Our target is the regulator of CtrA degradation from Pseudomonadota, a protein named for its part in the turnover of a master regulator of the bacterial cell cycle. The sequence we work with may be one domain of it.

Target sequence: MEYLDEDDDENIRDLTLQSFTGSALFQRTFDEGMSLVEETARYLDGPGRDEQRNLPRKTALLYAGESMRVTTRLMQAASWLLVQRAVHEGEMKPEDAASERYRLGSKEICFGGAADEGVETLPKTLQLLLARSDNLYRRIARLDDVLFGEKKAPAGARGALAMLERAFSIQ

The site is built mostly from helices. One stretch is oily, with the target's Phe30, Met34, Val37, Leu74, Met75 and Leu82. Another is mixed, with Asp45, Arg49, Gln52 and Arg57 near Leu61, Tyr63 and Ala64. Met68 and Thr72 lie on a further helix, and Glu100, Ser106, Glu108 and Ile109 complete the patch.

The binder is a minibinder of 64 residues. Its first helix supplies most of the contacts, its second adds a few, and its third stays largely clear of the target.

Starting design: MSYKELIKRLNKEASKNAKIAAKLAKELGNDEAYEAIKKFMEKRVKEYDDEEAKKVLKKIKEDK

Predicted structure:
Amino acid sequence: MEYLDEDDDENIRDLTLQSFTGSALFQRTFDEGMSLVEETARYLDGPGRDEQRNLPRKTALLYAGESMRVTTRLMQAASWLLVQRAVHEGEMKPEDAASERYRLGSKEICFGGAADEGVETLPKTLQLLLARSDNLYRRIARLDDVLFGEKKAPAGARGALAMLERAFSIQ
Amino acid sequence: MSYKELIKRLNKEASKNAKIAAKLAKELGNDEAYEAIKKFMEKRVKEYDDEEAKKVLKKIKEDK
């Protein structure tokens, strides 16, 4: 999954903190997040239920735990994205969206699990959802830190944009 | 379906998974997993006022 590469550098440099939610970068991330929420809900309520029922009990427990991790990641990411969109649309004040209440949460469970033993025994769809949800959550976490981190205010539009580019470009 | 409804649907699936996980942990005698699930749900209630998490905790306590 790749966002805009860097040949659009000058357009990216012109973004301000207030214009981020109107950017193509934000819109792609928003669409990805909501699509992943829908896809995950349909899977868990449908084929995933059947697959879990057919697993050995220890594997079914792992399935349930990793499913809780996926859903927590996606609920956090999607809620964060909705708040930022609400600010852009004038439905929420920027200072309210910056409050601790709306910061990305649940980092303990959401950052874990990527290399846990036994994950390779899970249904392939869940393994893909684990990887995709991890990638999305980590990108939102970097955005949250860049935008609302306590001691790091970007110096104007170019500073904010450079930090966002690094959040999406370098692993 | 609205985005809020999509998130609510996902939360319902997460709650079903937590109930299943707690039951499996108990059947397997995995006390560590059982306590981790309970703690996770308690955190959701405390930090997010999560009505679905409250229902899971009530169910888990009734099955003890």

Everything here, structures and changes in binding alike, is computed; nothing has been measured.

We begin with Lys4Glu + Asn17Gln. The pair is a better predicted binder than the start, so both changes carry forward. Residue 4 has no steady contact before or after. On the first helix, Asn17 hydrogen-bonds to the target's Arg49 and touches Ser67; Gln17 hydrogen-bonds to Gln52 instead and also meets Tyr63 and Ala64. The longer side chain probably helps by reaching more of this mixed surface.

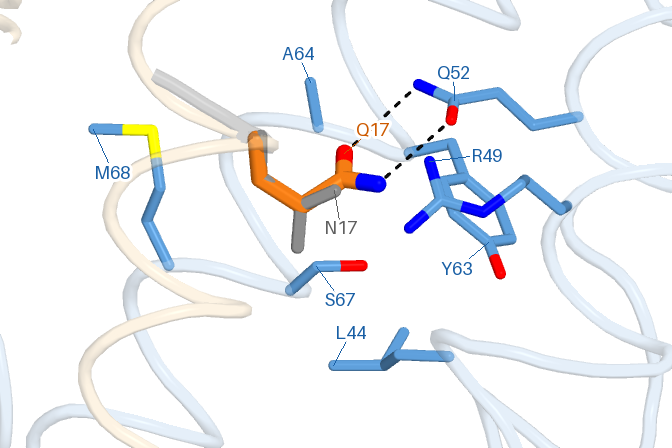
Asn17Gln on the binder, old side chain gray and new one orange, with the target's Leu44, Arg49, Gln52, Tyr63, Ala64, Ser67 and Met68 in blue. These views use one predicted model apiece and draw its polar contacts as dashes; a bond that most other predictions lack is treated as absent in the text.

The next step is Leu24Thr + Leu28Ile, near the end of the first helix. It is a far poorer predicted binder, and the best design so far stands. Leu24 touches the target's Arg57, Ala60 and Leu61, and Thr24 loses Ala60. Leu28 lies against Arg57, Lys58 and Leu61, while Ile28 keeps only Arg57. Thr is smaller and more polar than Leu, which likely suits this oily spot less well, though the two changes come together.

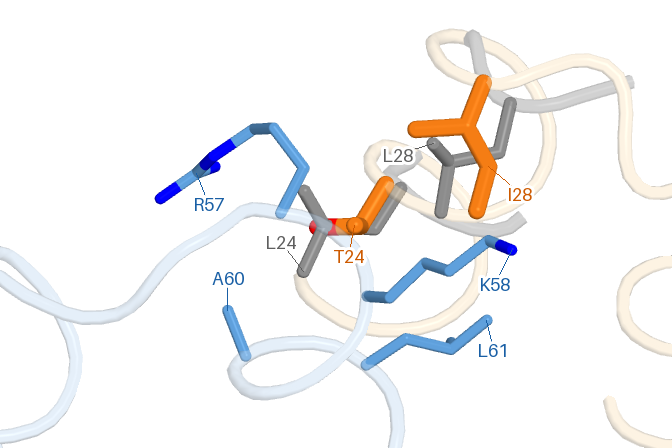
Leu24Thr and Leu28Ile beside the target's Arg57, Lys58, Ala60 and Leu61.

Now Arg9Gln + Gln17Glu. Again the result is a far poorer predicted binder, and neither change is kept. Gln9 still touches the target's Ala41, as Arg9 does. Glu17 gains a salt bridge with Arg49 and keeps its hydrogen bond to Gln52, but gives up Tyr63 and Ala64. Perhaps a full charge is less at ease than a neutral amide beside those residues; the contacts alone don't settle it.

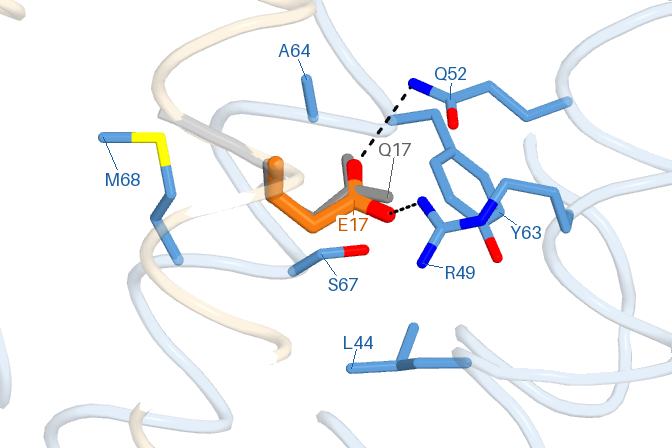
Gln17Glu with the target's Leu44, Arg49, Gln52, Tyr63, Ala64, Ser67 and Met68.

At the start of the first helix and midway along it, we try Tyr3Pro + Ala14Gly. This is a better predicted binder, and it becomes the best design so far. Pro3 touches the same three target residues as Tyr3: Phe30, Met34 and Leu82. Gly14 makes only light contact with Met68 and Thr71, where Ala14 rests on Thr71. The binder's Leu6 also picks up Met34. These contacts don't show which change helps, or why.

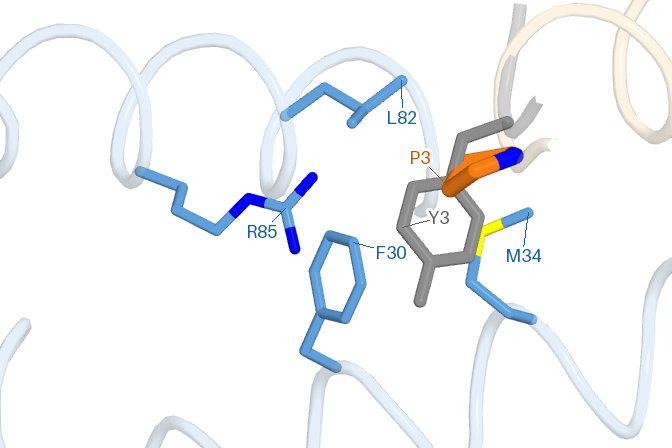
Tyr3Pro near the target's Phe30, Met34, Leu82 and Arg85.

The following step is Leu10Arg + Lys64Glu, and it is a poorer predicted binder. We go back to the best design so far. Leu10 sits among the target's Val37, Thr40, Ala41, Thr71, Leu74 and Met75. With Arg10 the whole pose differs: the side chain hydrogen-bonds to the backbone of Gly65 and lies close to Arg69, which has the same charge. Residue 64 touches nothing steadily in either version. A charged side chain is likely a bad match for the oily surroundings of Leu10.

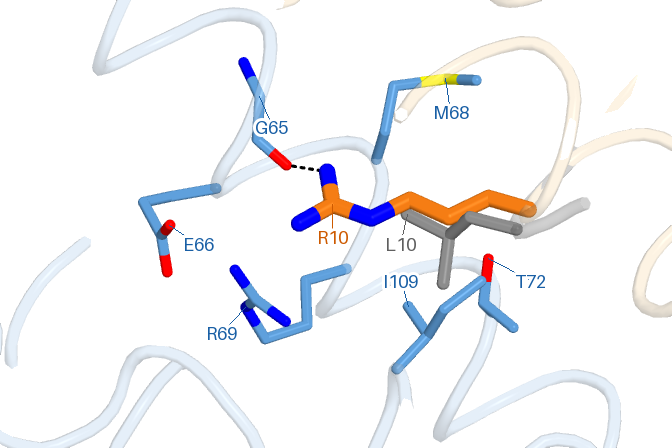
Leu10Arg in its new pose, with the target's Gly65, Glu66, Met68, Arg69, Thr72 and Ile109.

Ile7Leu + Ala21Leu comes next, both on the first helix. The outcome is a far poorer predicted binder, so both are dropped. Ile7 lies against the target's Ala78 and Leu82, and Ala21 lightly meets Leu61, Ala64 and Met68. The variant's placement on the target is not modelled reliably, so its new contacts can't be read. One possibility is that the larger Leu21 is too big for its place.

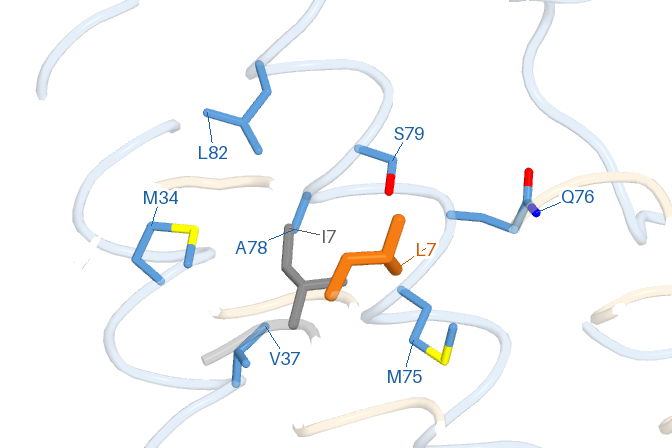
Ile7Leu laid onto the earlier pose, with the target's Met34, Val37, Met75, Gln76, Ala78, Ser79 and Leu82.

We turn to Lys16Met + Glu52Arg. Taken together they make a poorer predicted binder, and the best design so far is unchanged. Lys16 forms a salt bridge with the target's Asp45; Met16 can't, and rests on Arg49 instead. Residue 52, on the third helix, has no steady contact either way. Losing that charge pairing is a plausible reason for the drop.

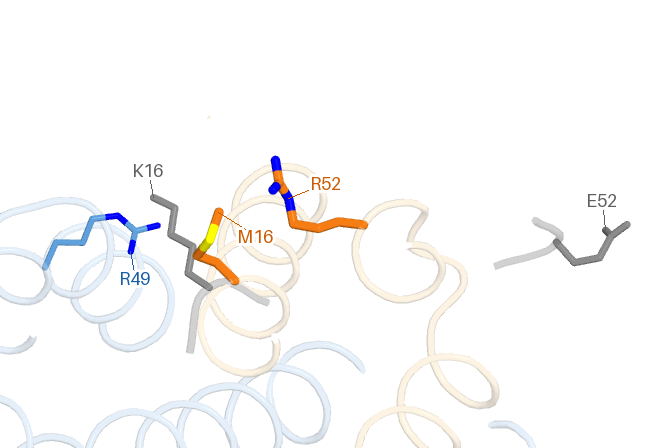
Lys16Met and Glu52Arg, with the target's Arg49.

Here we test Arg9Tyr + Asp63Met. It is a far poorer predicted binder and goes no further. Arg9 touches the target's Ala41 and pairs its charge with Asp45, which Tyr cannot do. Asp63 has no steady contact to lose. The variant's pose is again unreliable, so the lost pairing is only a candidate explanation.

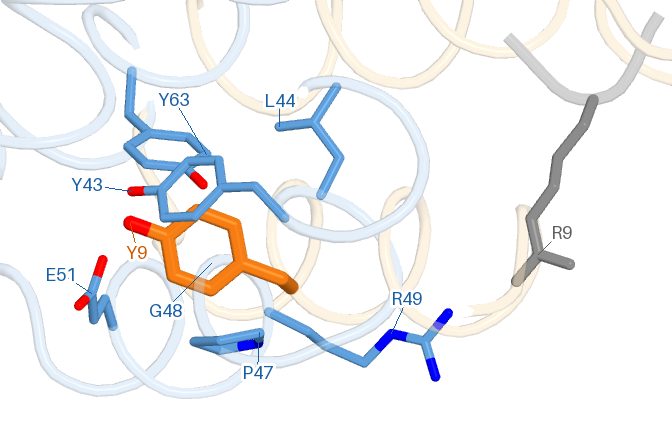
Arg9Tyr laid onto the earlier pose, with the target's Tyr43, Leu44, Pro47, Gly48, Arg49, Glu51 and Tyr63.

The next pair is Glu13Gln + Tyr48Phe, one on each of the first two helices. This is a far poorer predicted binder, and we return to the best design so far. Glu13 sits by the target's Ala41, Leu44 and like-charged Asp45; Gln13 hydrogen-bonds to Asp45 but leaves Ala41. Phe48 gains Met75 and touches Gln76 more fully than Tyr48. Both look reasonable locally, yet the pose shifts: the binder's Leu6 loses Met34, and Gln17 loses Tyr63 and Ala64. That wider loss may matter more.

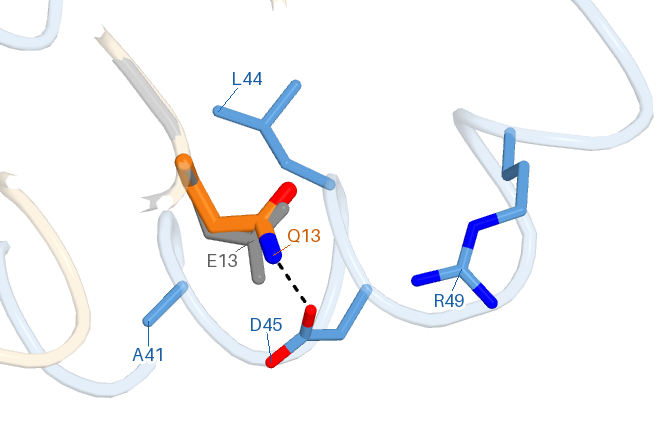
Glu13Gln near the target's Ala41, Leu44, Asp45 and Arg49.

We revisit position 3 with Pro3Lys + Glu47Gln. The pair is a far poorer predicted binder, and Pro3 stays. Lys3 abandons the target's Phe30, Met34 and Leu82 and, in a different pose, only grazes Leu61 and Leu62. Gln47 brushes Arg49 and Gln52, where Glu47 has no steady contact. A charged Lys is probably a poor fit for Pro3's oily neighbors.

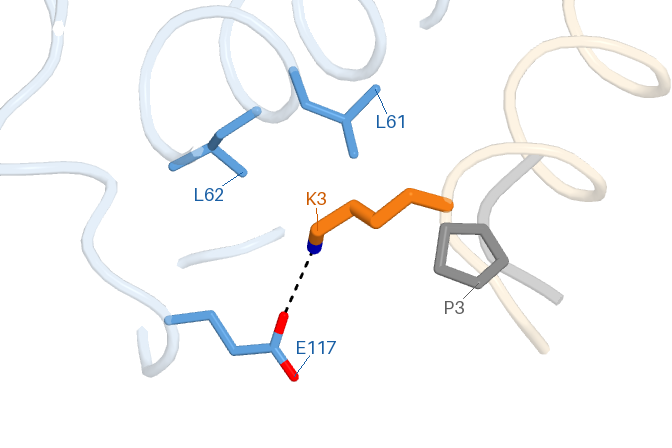
Pro3Lys in its new pose, with the target's Leu61, Leu62 and Glu117.

On the second helix, consider Ile37Tyr + Lys43His. They give a far poorer predicted binder, and the best design so far holds. Ile37 makes slight contact with the target's Met68, while Tyr37 meets Leu61, Gly65 and Met68. His43 gains a hydrogen bond to Ser106 and touches Ile109, where Lys43 has no steady contact. So contacts increase while the prediction falls, and the contacts don't tell us why.

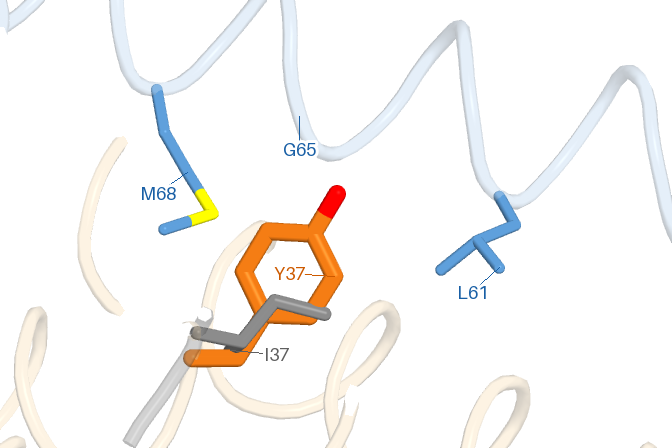
Ile37Tyr beside the target's Leu61, Gly65 and Met68.

Gln17Trp + Ile37Met follows. It too is a far poorer predicted binder, and both changes are set aside. Trp17 covers more of the target, adding Leu44, Gly48 and Arg49, and hydrogen-bonds to the backbone of Leu44, but the hydrogen bond to Gln52 goes. Met37 touches Met68 more firmly than Ile37 does. Meanwhile the binder's Glu13 loses Leu44 and Ile20 loses Gln52. Trp17's bulk may be pushing its neighbors aside.

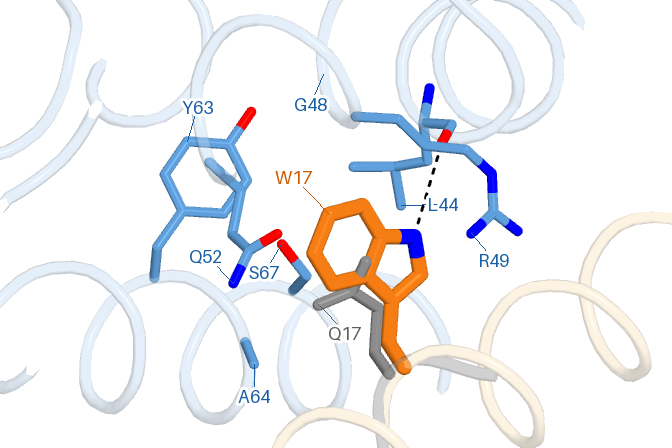
Gln17Trp among the target's Leu44, Gly48, Arg49, Gln52, Tyr63, Ala64 and Ser67.

Back at position 24, the step is Leu24Arg + Lys64Arg. We get a far poorer predicted binder, and Leu24 remains. It rests on the target's Ala60 and Leu61, while residue 64 has no steady contact beforehand. The new pose can't be trusted in detail, but a charge facing those two nonpolar residues is a likely problem.

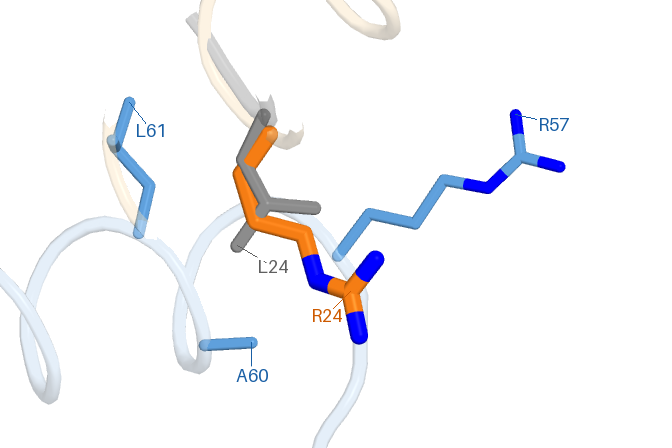
Leu24Arg with the target's Arg57, Ala60 and Leu61.

Next is Ile7Tyr + Gln17Thr. The double change is a far poorer predicted binder, so the best design so far keeps Ile7 and Gln17. In a shifted pose, neither new side chain holds a steady contact. Gone are Ile7's contacts with the target's Ala78 and Leu82, and Gln17's with Gln52, Tyr63, Ala64 and Ser67. Thr is shorter than Gln, which may be part of the trouble.

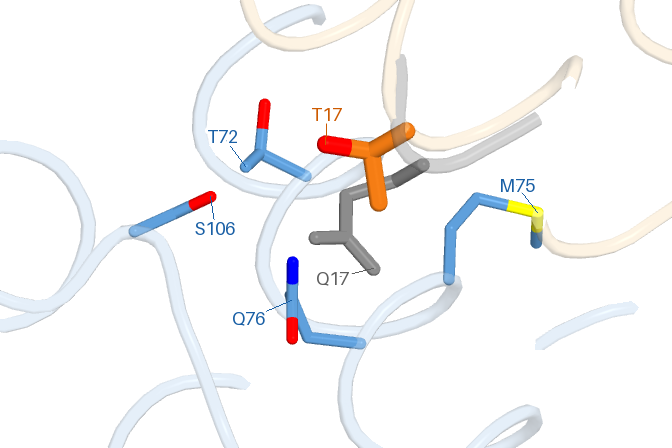
Gln17Thr in its new pose, with the target's Thr72, Met75, Gln76 and Ser106.

Tyr48Phe returns with a different partner, as Tyr48Phe + Asp63Met. As a combination it is a far poorer predicted binder, and nothing is carried forward. Tyr48 lightly touches the target's Gln76; Phe48 rests on Met68 instead. Residue 63 stays without steady contact. The pose shifts, and the binder's Pro3, Leu6 and Ile7 lose Phe30, Met34 and Leu82 respectively. Phe lacks the hydroxyl that could bond to Gln76, which may contribute.

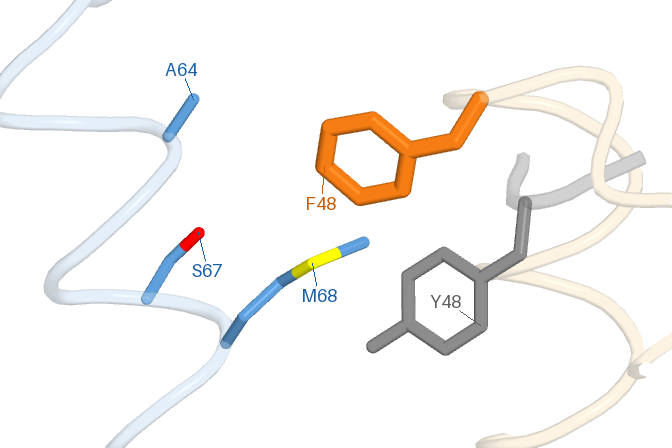
Tyr48Phe in its new pose, with the target's Ala64, Ser67 and Met68.

Now Pro3Tyr + Gln17Asn, which puts the starting residues back at both positions. The result is a far poorer predicted binder, and Pro3 and Gln17 stay. The pose shifts: Tyr3 hydrogen-bonds to the backbone of the target's Leu61, Leu62, Gly65 and Glu66, and Asn17 to Gln76. The binder's Leu6 loses Met34, Asn11 loses Met75, and Lys16 loses its salt bridge with Asp45. The new hydrogen bonds apparently don't repay those losses.

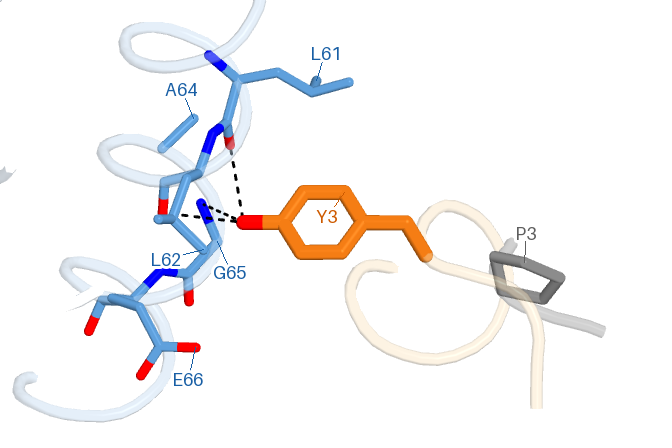
Pro3Tyr in its new pose, with the target's Leu61, Leu62, Ala64, Gly65 and Glu66.

Position 3 comes up again in Pro3Thr + Asp63Asn. This is a far poorer predicted binder, and the best design so far is untouched. Thr3 loses the target's Phe30, Met34 and Leu82 and only skims Leu61 in a shifted pose; Leu6 loses Met34 as well. Residue 63 still has no steady contact. Thr's polarity may suit the oily patch poorly.

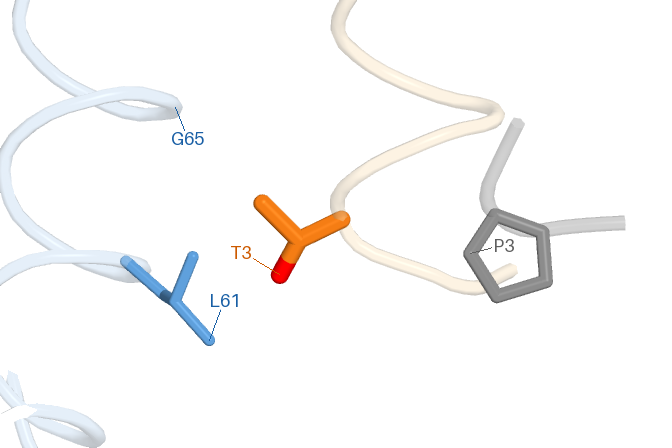
Pro3Thr in its new pose, with the target's Leu61 and Gly65.

Then we take Phe40Tyr + Glu47Arg, both on the second helix. Together they are a better predicted binder, and both are kept. Phe40 lies against the target's Met68 and Ile109. Tyr40 holds both, and adds contact and a hydrogen bond with Thr72. Arg47 hydrogen-bonds to the backbone of Glu100, where Glu47 has no steady contact. The added polar contacts are a reasonable explanation, but we can't divide the credit.

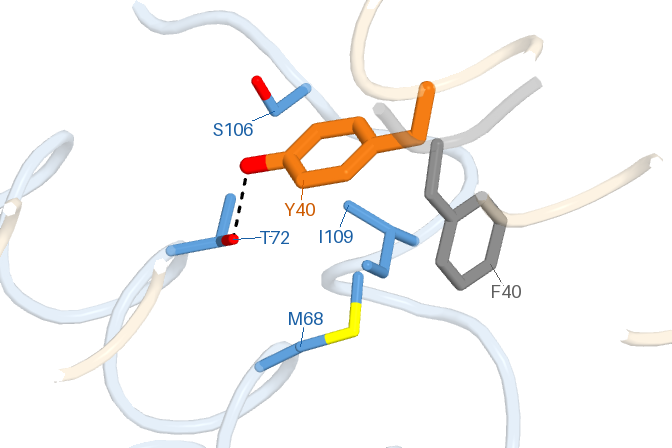
Phe40Tyr near the target's Met68, Thr72, Ser106 and Ile109.

That leaves us with the overall best design, a far better predicted binder than the start. It carries Tyr3Pro, Lys4Glu, Ala14Gly, Asn17Gln, Phe40Tyr and Glu47Arg.

Final design: MSPEELIKRLNKEGSKQAKIAAKLAKELGNDEAYEAIKKYMEKRVKRYDDEEAKKVLKKIKEDK

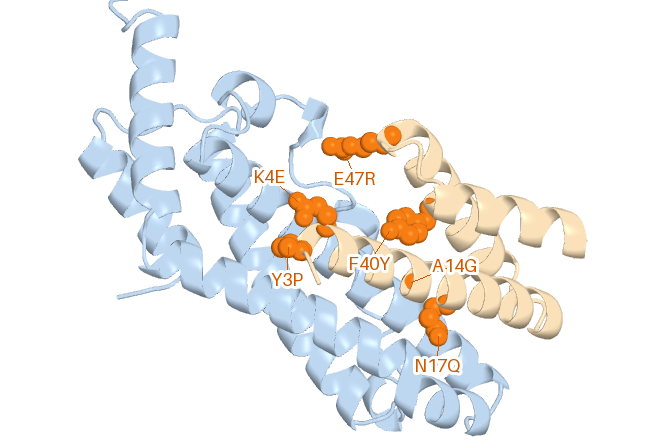
The whole final complex, target pale blue and binder pale orange, with the side chains that differ from the start as orange spheres.

So what does this target want from a binder? The predictions favor a first helix with an oily face. Leu10 sits among Val37, Leu74 and Met75, Ile7 by Met75 and Ala78, and Leu24 over Ala60 and Leu61; polar or charged replacements at 10 and 24 fare worse. At position 3, Pro is favored over Tyr, Lys and Thr beside Phe30, Met34 and Leu82. At 17, a mid-sized neutral amide, Gln, is favored over Asn, Thr, Glu and Trp, reaching Gln52, Tyr63, Ala64 and Ser67.

Around Asp45, the predictions favor keeping Arg9, and probably Lys16. On the second helix they favor Tyr40 by Thr72, Arg47 by Glu100 and Tyr48 by Gln76. What to avoid is charge in the oily patches, and extra bulk added for its own sake: Trp17 and Tyr37 both gain contacts in variants that are predicted to bind worse. Since every step pairs two changes, hold each of these single-position lessons loosely.